The target is a FAS1-like dehydratase domain-containing protein from Actinomycetota.

Target sequence: MPMNQSLKGKEYQEVSFPVERDRVVQFADAIGERNPLYRDAEAAKAAGYGEQLAPPTFVTVMQIMTSGQVVLDQELGLNYMMVVHGEQEYEWRRPVVVGDVLKAVPRIADIYAKGPNEFLVIEADIKDASGETVVVARSTLLSRGTASSGG

Starting minibinder sequence: MSKLELMIVAMNQLVPSINPGAAGFKFTLIDSEDGSKVEIRYKNDKTGEKKAVVLEYEKFSTPEEVAEEVLKQLQ

Computed backbone of the complex, before any changes:
């Protein structure tokens, strides 16, 4: 069964994600990232940043919360047995830093078919507390063989 | 090590040192047909730099092992 294309453009519930120092260090530990920029505010300042940084991939933690709302939407009709992650894109305006409170409203940017397959594009404009974009994240999920009614 | 953990560690190893500005990174993730491996392709939209690695999901116990394998494949 194909996905419900009438949900293109649907916005979901805002996610708020405070970037806390201990969480950043725990994430850096979990991925084996030793760079002092992610562990030590003085090292970050010496390198010309205002605050301790989060690793670039830290935003993936927030994406589980945003993309999860879309994937679990029963009206979408996503067939979980057929889904693989096909593409992940980030467009940065600045690094994430300790002390940020990140906010995003996930949105279905597109649903389309190509051959036997369907594609779901989920976009999140991740903003800071002042409303300025920090990073735009885009995930493309591939639904294999579901473009046909038998699928 | 979970598939998600492996992918995050590998992606982190593929990005350069953090480059704040308007840097854009694109990752393409391709599972093998039997699901045992993932090819991770990286592209930097500003420089045109491309990297790719192929990792076996169950081969690694620690993030350091994944990072070492990524560095080995990129030499």
């Amino acid at each position: 069964m194909p996905m419900n294309q009438s949900l293109k453009g649907k916005e979901y519930q805002e996610v708020s994600f405070p970037v806390e120092r201990d969480r950043v260090v725990q994430f850096a530990d979990a991925i084996g990232e030793r760079n002092p920029l992610y562990r030590d505010a003085e090292a970050a300042k010496a390198a010309g940043y205002g605050e301790q940084l989060a690793p670039p991939t830290f935003v993936t933690v927030m994406q589980i919360m945003t993309s999860g709302q879309v994937v679990l939407d029963q009206e979408l009709g996503l067939n979980y047995m057929m889904v693989v992650h096909g593409e992940q894109e980030y467009e940065w305006r600045r690094p994430v830093v300790v002390g940020d409170v990140l906010k995003a409203v996930p949105r279905i940017a597109d649903i389309y078919a190509k051959g036997p397959n369907e594609f779901l594009v989920i976009e999140a404009d991740i903003k800071d507390a002042s409303g300025e974009t920090v990073v735009v994240a885009r995930s493309t999920l591939l639904s294999r063989g579901t473009a046909s009614s038998g699928g | 090590m979970s598939k998600l953990e492996l992918m995050i560690v590998a992606m982190n190893q593929l990005v350069p040192s953090i480059n704040p500005g308007a840097a854009g990174f694109k990752f393409t993730l391709i599972d093998s047909e039997d699901g045992s491996k993932v090819e991770i392709r990286y592209k930097n939209d500003k420089t045109g730099e491309k990297k790719a690695v192929v990792l076996e999901y169950e081969k690694f116990s620690t993030p350091e092992e994944v990072a070492e394998e990524v560095l080995k494949q990129l030499q």

All structures here are computed, and every effect on binding is a prediction rather than a measurement.

## Asn12→Lys and Val15→Trp

Both edits fall in the binder's first helix. Asn12 lies against target Ile31 and hydrogen-bonds to Glu33 and Thr57, while binder Val15 touches target Pro56. Judged against the starting design, this variant's predicted hold is far looser. It has no reliable bound arrangement, so new contacts cannot be described, though the larger side chains may crowd the helix away. The starting sequence remains the working design.

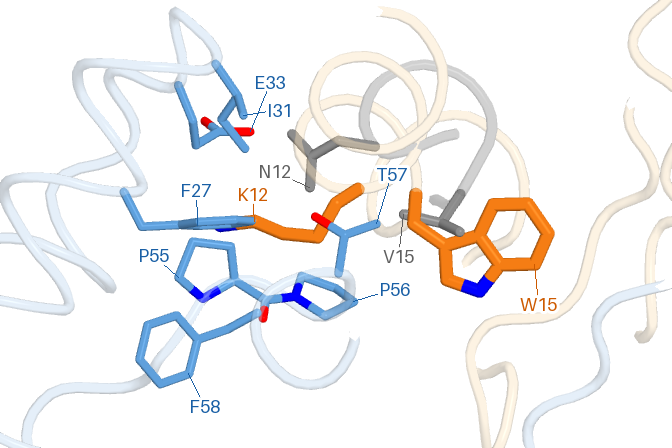
Asn12→Lys and Val15→Trp are overlaid on the earlier pose, with old side chains gray, new ones orange, and target residues, including Ile31, Glu33 and Pro56, blue. Throughout, dashed lines are the polar contacts of just the one model drawn; a bond that most other predictions lack is treated as absent in the text.

## Lys26→His

Lys26, on the binder's first strand, forms a salt bridge with target Glu87. With histidine here, binding is expected to stay about level. In a shifted pose, His26 meets target Glu91, and binder Pro20 and Asp31 reach target Leu37 and Gly86, respectively. These contacts may offset the lost charge pair. The edit is not kept.

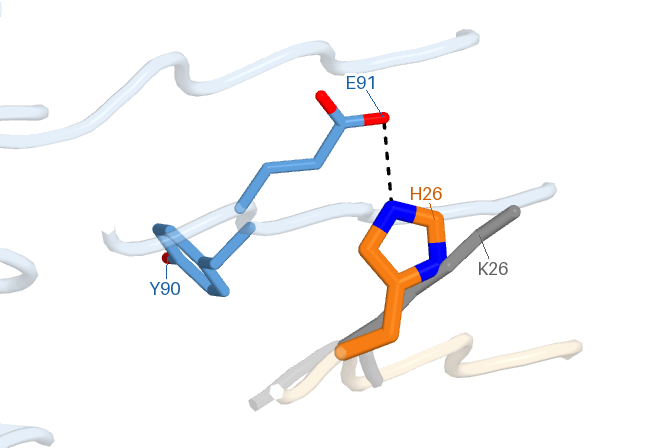
Lys26→His appears near target Tyr90 and Glu91, with the old binder overlaid on the new pose.

## Pro16→Ser

Pro16, in the binder's first helix, has no consistent target contact. Replacing it with serine boosts predicted binding. Ser16 only grazes target Glu33, Tyr38 and Pro56, but binder Ile8 gains a backbone hydrogen bond to target Thr57, and binder Lys26 now pairs with target Glu89. Binder Phe25 loses its packing against target Trp92. Proline lacks the amide hydrogen used in helical bonding, so removing it may let the helix settle better. This variant becomes the working design.

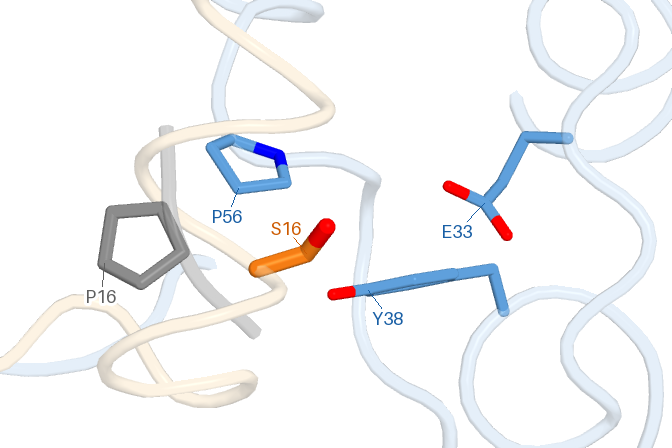
Pro16→Ser is shown with target Glu33, Tyr38 and Pro56.

## Phe27→Tyr

The binder's first strand now lies further along the target's strand than at the start, with Phe27 bonded backbone to backbone with target Tyr90 and resting against Trp92. If the binder takes on tyrosine here, its engagement will likely be enhanced. Tyr27 keeps both contacts, while binder Ile8 settles against target Thr60 and binder Ser16 against target Tyr38. The added hydroxyl has no evident partner, so the benefit may be indirect. The edit is carried forward.

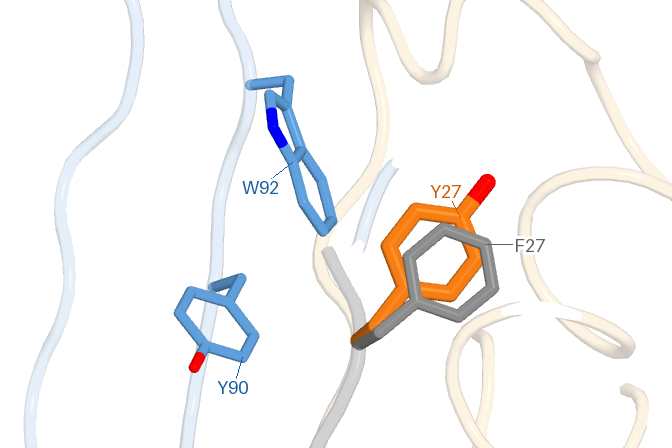
Phe27→Tyr is shown with target Tyr90 and Trp92.

## Asn12→Arg and Ala22→Gly

Binder Asn12 touches target Ile31 and Thr57 and hydrogen-bonds to Glu33; Ala22, in a binder loop, leans on target Trp92. Compared with the working design, this variant's modelled hold is looser. Arg12 bonds to the backbone of target Ile31 and Gly32, Gly22 only brushes Trp92, and binder Ile8 loses target Phe27, Thr57 and Thr60. The long arginine may displace the helix, or glycine may slacken the loop. Neither edit is kept.

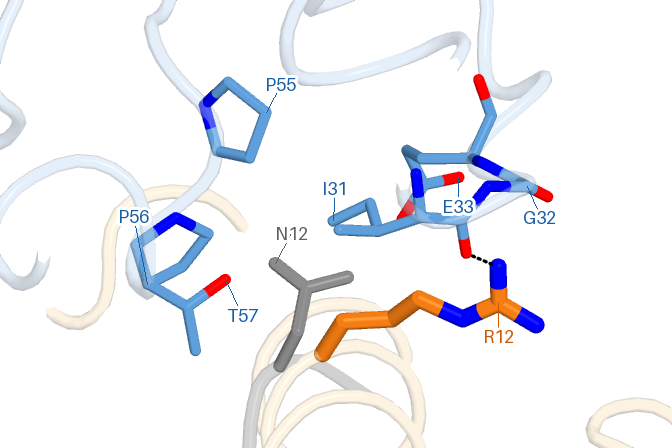
Asn12→Arg is shown with target Ile31, Gly32, Glu33 and Thr57.

## Ile8→Glu and Asn12→His

In the binder's first helix, Ile8 nestles against target Phe27 and Thr60, one turn from Asn12 and its bond to target Glu33. With both replaced, binding is expected to decrease. Glu8 hydrogen-bonds to Thr60, while His12 keeps the Glu33 bond and reaches target Tyr38 and Pro55 but leaves Thr57. Placing a charge beside the nonpolar Phe27 may cost more than the new bond repays, though histidine could also be responsible. Both edits are dropped.

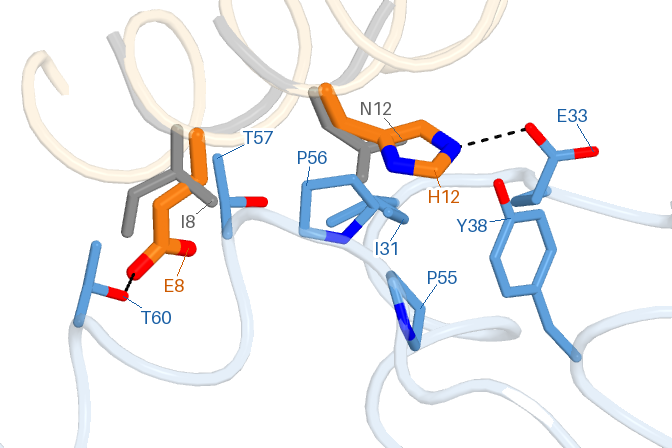
Ile8→Glu and Asn12→His are shown with target Ile31, Glu33, Tyr38 and Thr60.

## Gly24→Tyr and Pro63→Trp

Gly24, on the binder's first strand, pairs with the backbone of target Trp92; Pro63, in its second helix, touches target Ile31. Together these edits sharply reduce predicted binding. Tyr24 contacts target Arg93, and the Trp92 backbone bond passes to binder Phe25. Trp63 covers target Ile31 and Gly32, while binder Ile8 loses target Phe27, Thr57 and Thr60. Either bulky ring could be levering the first helix out of place. The working design stands.

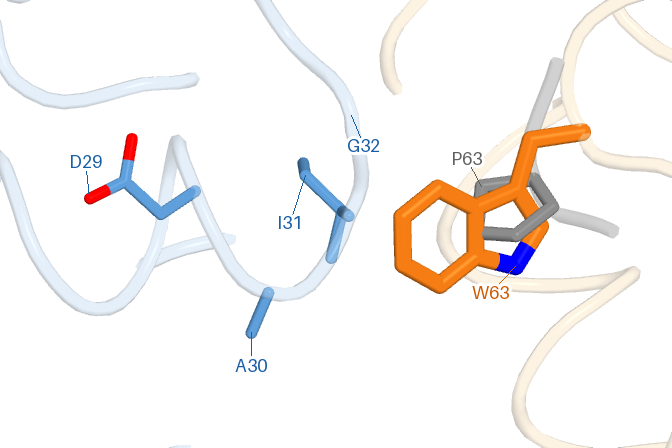
Pro63→Trp is shown with target Ala30, Ile31 and Gly32.

## Tyr27→Trp

Binder Tyr27 pairs with the backbone of target Tyr90 and lies against Trp92. With tryptophan in its place, engagement will likely be severely impaired. Trp27 loses both contacts and, in an altered pose, merely skims target Gln88 and Glu89. The double ring seems too large to preserve this strand alignment. Tyrosine stays.

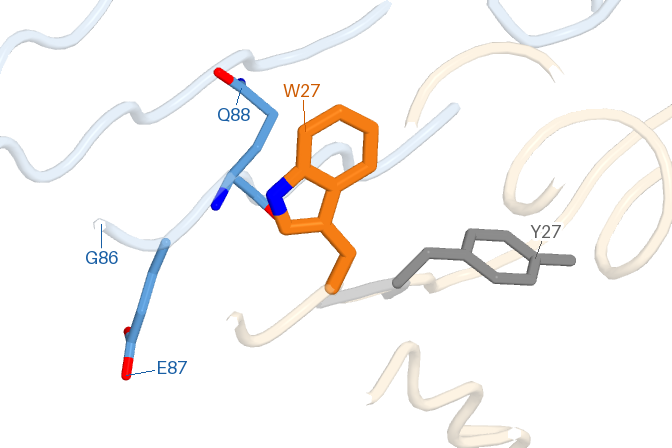
Tyr27→Trp appears near target Gly86, Glu87 and Gln88, with the old binder overlaid on the new pose.

## Pro63→Leu

Binder Pro63 meets target Ile31 from the second helix. The leucine variant's predicted hold is neither clearly firmer nor looser than the working design's. Leu63 still touches Ile31, suggesting that either modest nonpolar side chain can serve. Elsewhere, binder Ser16 gains target Pro56, while binder Ile8 loses target Phe27 and Thr60. Proline is retained.

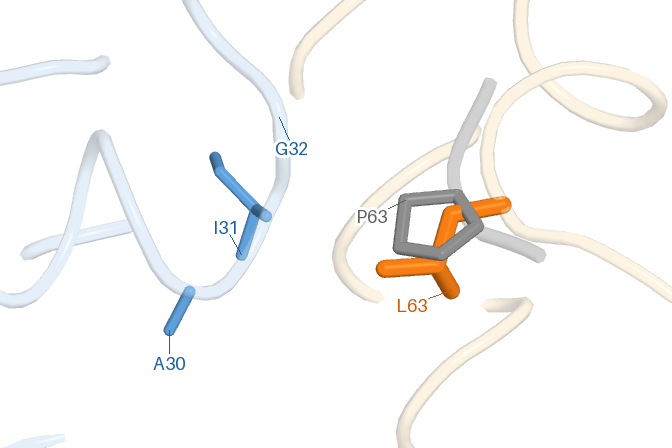
Pro63→Leu is shown with target Ala30, Ile31 and Gly32.

## Val9→Ala

Val9, in the binder's first helix, also sits against target Ile31. Once it is trimmed to alanine, binding is expected to decrease. Ala9 hardly reaches Ile31, and no other contact changes, so lost hydrophobic packing is the likely cause. Valine stays.

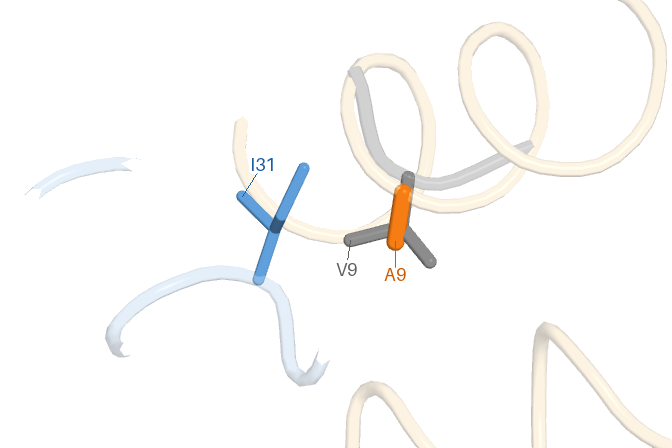
Val9→Ala is shown with target Ile31.

## Asn12→His and Ser16→Asn

Binder Asn12 contacts target Ile31, Glu33 and Thr57, and Ser16, a helical turn along, rests on target Tyr38. This pair of edits greatly reduces computed binding. His12 again trades Thr57 for target Tyr38 and Pro55, and Asn16 hydrogen-bonds to Glu33 and Tyr38. Two enlarged residues may crowd one patch, but this variant alone cannot separate their effects. Neither is kept.

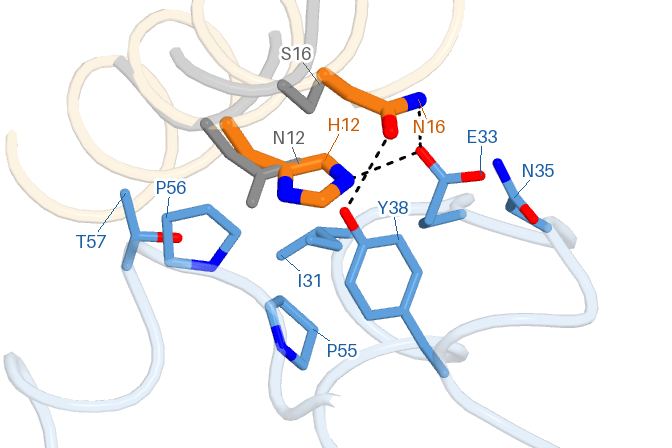
Asn12→His and Ser16→Asn are shown with target Ile31, Glu33, Tyr38 and Pro55.

## Ser16→Asn

Here binder Ser16, beside target Tyr38, changes on its own. If the binder takes on asparagine, engagement is predicted to be greatly impaired. Asn16 again bonds to target Glu33 and Tyr38, but binder Val15 and Ala22 lose target Trp92. This edit thus suffices for a large loss without His12. Extra hydrogen bonds need not help: they replace bonds to water, and fitting the larger amide may disturb nearby packing. Serine stays.

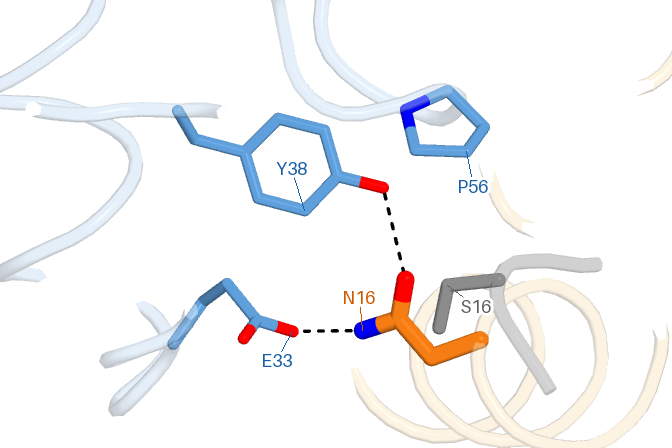
Ser16→Asn is shown with target Glu33, Tyr38 and Pro56.

## Leu29→Phe

Leu29, on the binder's first strand, touches target Gln88 and pairs with its backbone. Against the working design, the phenylalanine variant's modelled hold is looser. Phe29 contacts target His85 and Gln88, but the backbone bond disappears, as does the hydrogen bond from binder Asp31 to His85. The ring probably pries this end of the strand away, and the edit is dropped.

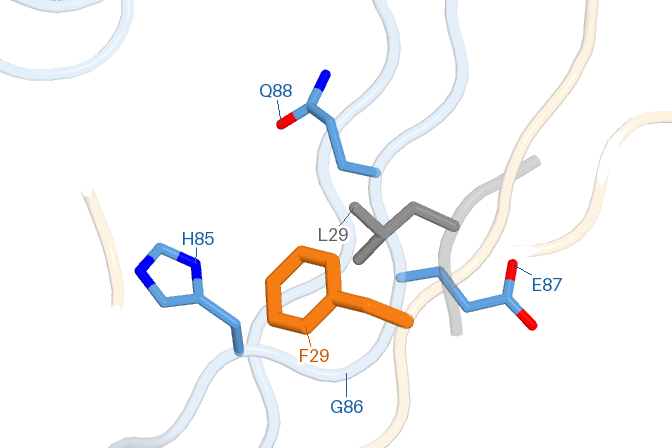
Leu29→Phe is shown with target His85, Gly86, Glu87 and Gln88.

## Phe25→Tyr

On the same binder strand, Phe25 makes only glancing contact with target Tyr90, Glu91 and Trp92. With tyrosine, binding is expected to remain roughly level. Tyr25 touches those residues just as lightly, so its hydroxyl probably has little to engage. The working design is unchanged.

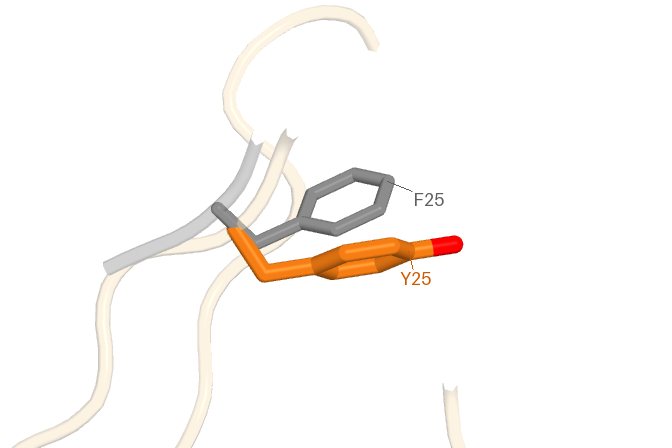
Phe25→Tyr is shown with no target residue close enough to be drawn.

## Met7→Asn and Asn12→Tyr

In the binder's first helix, Met7 brushes target His85, and Asn12 sits among target Ile31, Glu33 and Thr57. These edits strongly reduce predicted binding. No dependable placement emerges, so contacts cannot explain the result. Tyrosine may be too bulky at position 12, or Asn7 may weaken the helix. Both are set aside.

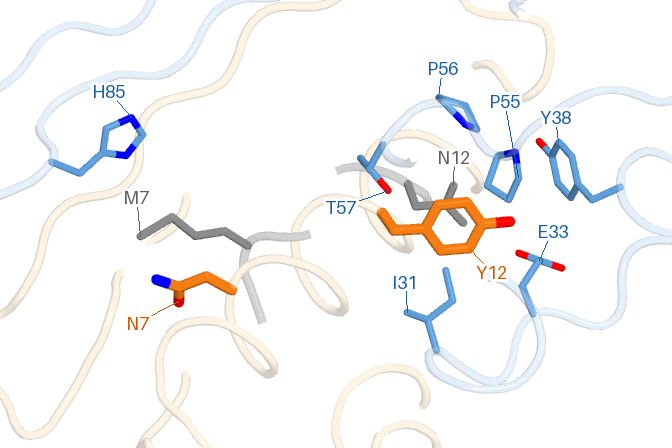
Met7→Asn and Asn12→Tyr are shown with target Ile31, Glu33, Thr57 and His85.

## Phe25→Ser and Tyr27→Val

Binder Phe25 only skims the target strand, while binder Tyr27 pairs with target Tyr90 and touches Trp92. If the binder takes on both edits, its engagement will likely be enhanced. Ser25 forms a backbone bond with Trp92, and Val27 keeps tyrosine's contacts. Binder Asn12 and Ser16 gain hydrogen bonds to target Thr57 and Glu33, respectively. Smaller side chains may let strand and helix seat together, and valine suits strands, but neither edit can be credited alone. Both enter the working design.

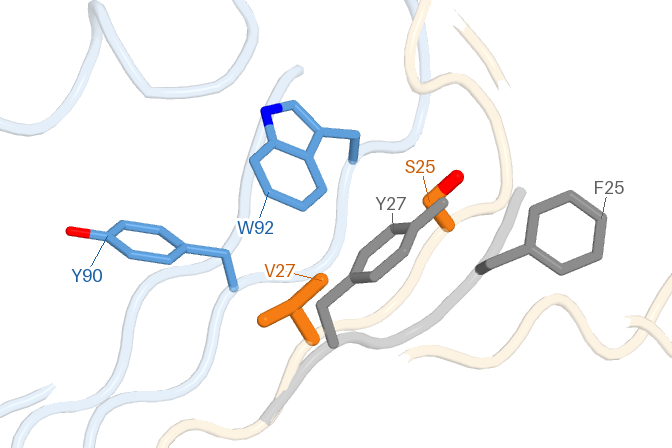
Phe25→Ser and Tyr27→Val are shown with target Tyr90 and Trp92.

## Val15→Ile and Ser25→Leu

Binder Val15 lies against target Pro56 and Trp92, and binder Ser25 pairs with the Trp92 backbone. Judged against the working design, this variant's predicted hold is looser. Both new residues keep those contacts, but binder Ile8 and Asn12 lose their hydrogen bonds to target Thr57, and binder Asp45 comes near the similarly charged target Glu91. Added bulk at either site may nudge the binder out of position. Neither edit is kept.

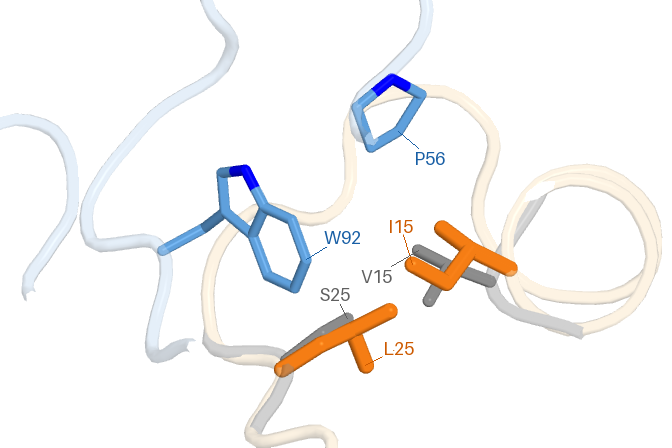
Val15→Ile and Ser25→Leu are shown with target Pro56 and Trp92.

## What the predictions favor

The best design overall carries Pro16→Ser, Phe25→Ser and Phe27→Val, and its predicted binding is far better than the starting design's.

Final sequence: MSKLELMIVAMNQLVSSINPGAAGSKVTLIDSEDGSKVEIRYKNDKTGEKKAVVLEYEKFSTPEEVAEEVLKQLQ

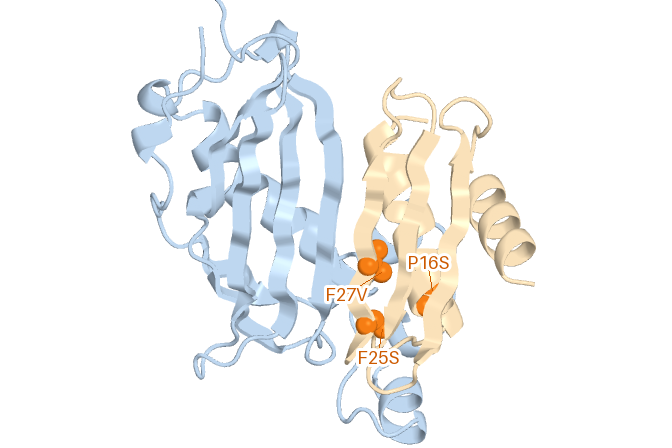
The final complex shows the target in pale blue and the binder in pale orange, with side chains that differ from the start as orange spheres.

The predictions favor a binder that seats a helix and a strand together. On the helix, they favor nonpolar Ile8 against target Phe27 and Thr60, Val9 against target Ile31, and Val15 against target Pro56 and Trp92. Compact polar residues complete this face: Asn12 bonds to target Glu33 and Thr57, and Ser16 fits beside target Glu33 and Tyr38. Every variant replacing Asn12 fares worse, though each carries a second edit.

The strand appears to rely mainly on its backbone, pairing binder positions 24 and 25 with target Trp92, 27 with Tyr90, 29 with Gln88 and 31 with Gly86. Small Ser25 with branched Val27 is the favored combination, although an aromatic ring is tolerated at either site if it is no larger than tyrosine's. Binder Lys26 and Glu64 add salt bridges to target Glu89 and Arg34, and binder position 63 accepts proline or leucine against target Ile31.

The predictions disfavor proline or asparagine at binder position 16, alanine at 9, tryptophan at 27 and phenylalanine at 29. Paired edits also caution, less conclusively, against charge at 8 and added bulk at 12, 15 or 24. New contacts seldom appear to repay disturbing the helix's seat or the strand's backbone pairing.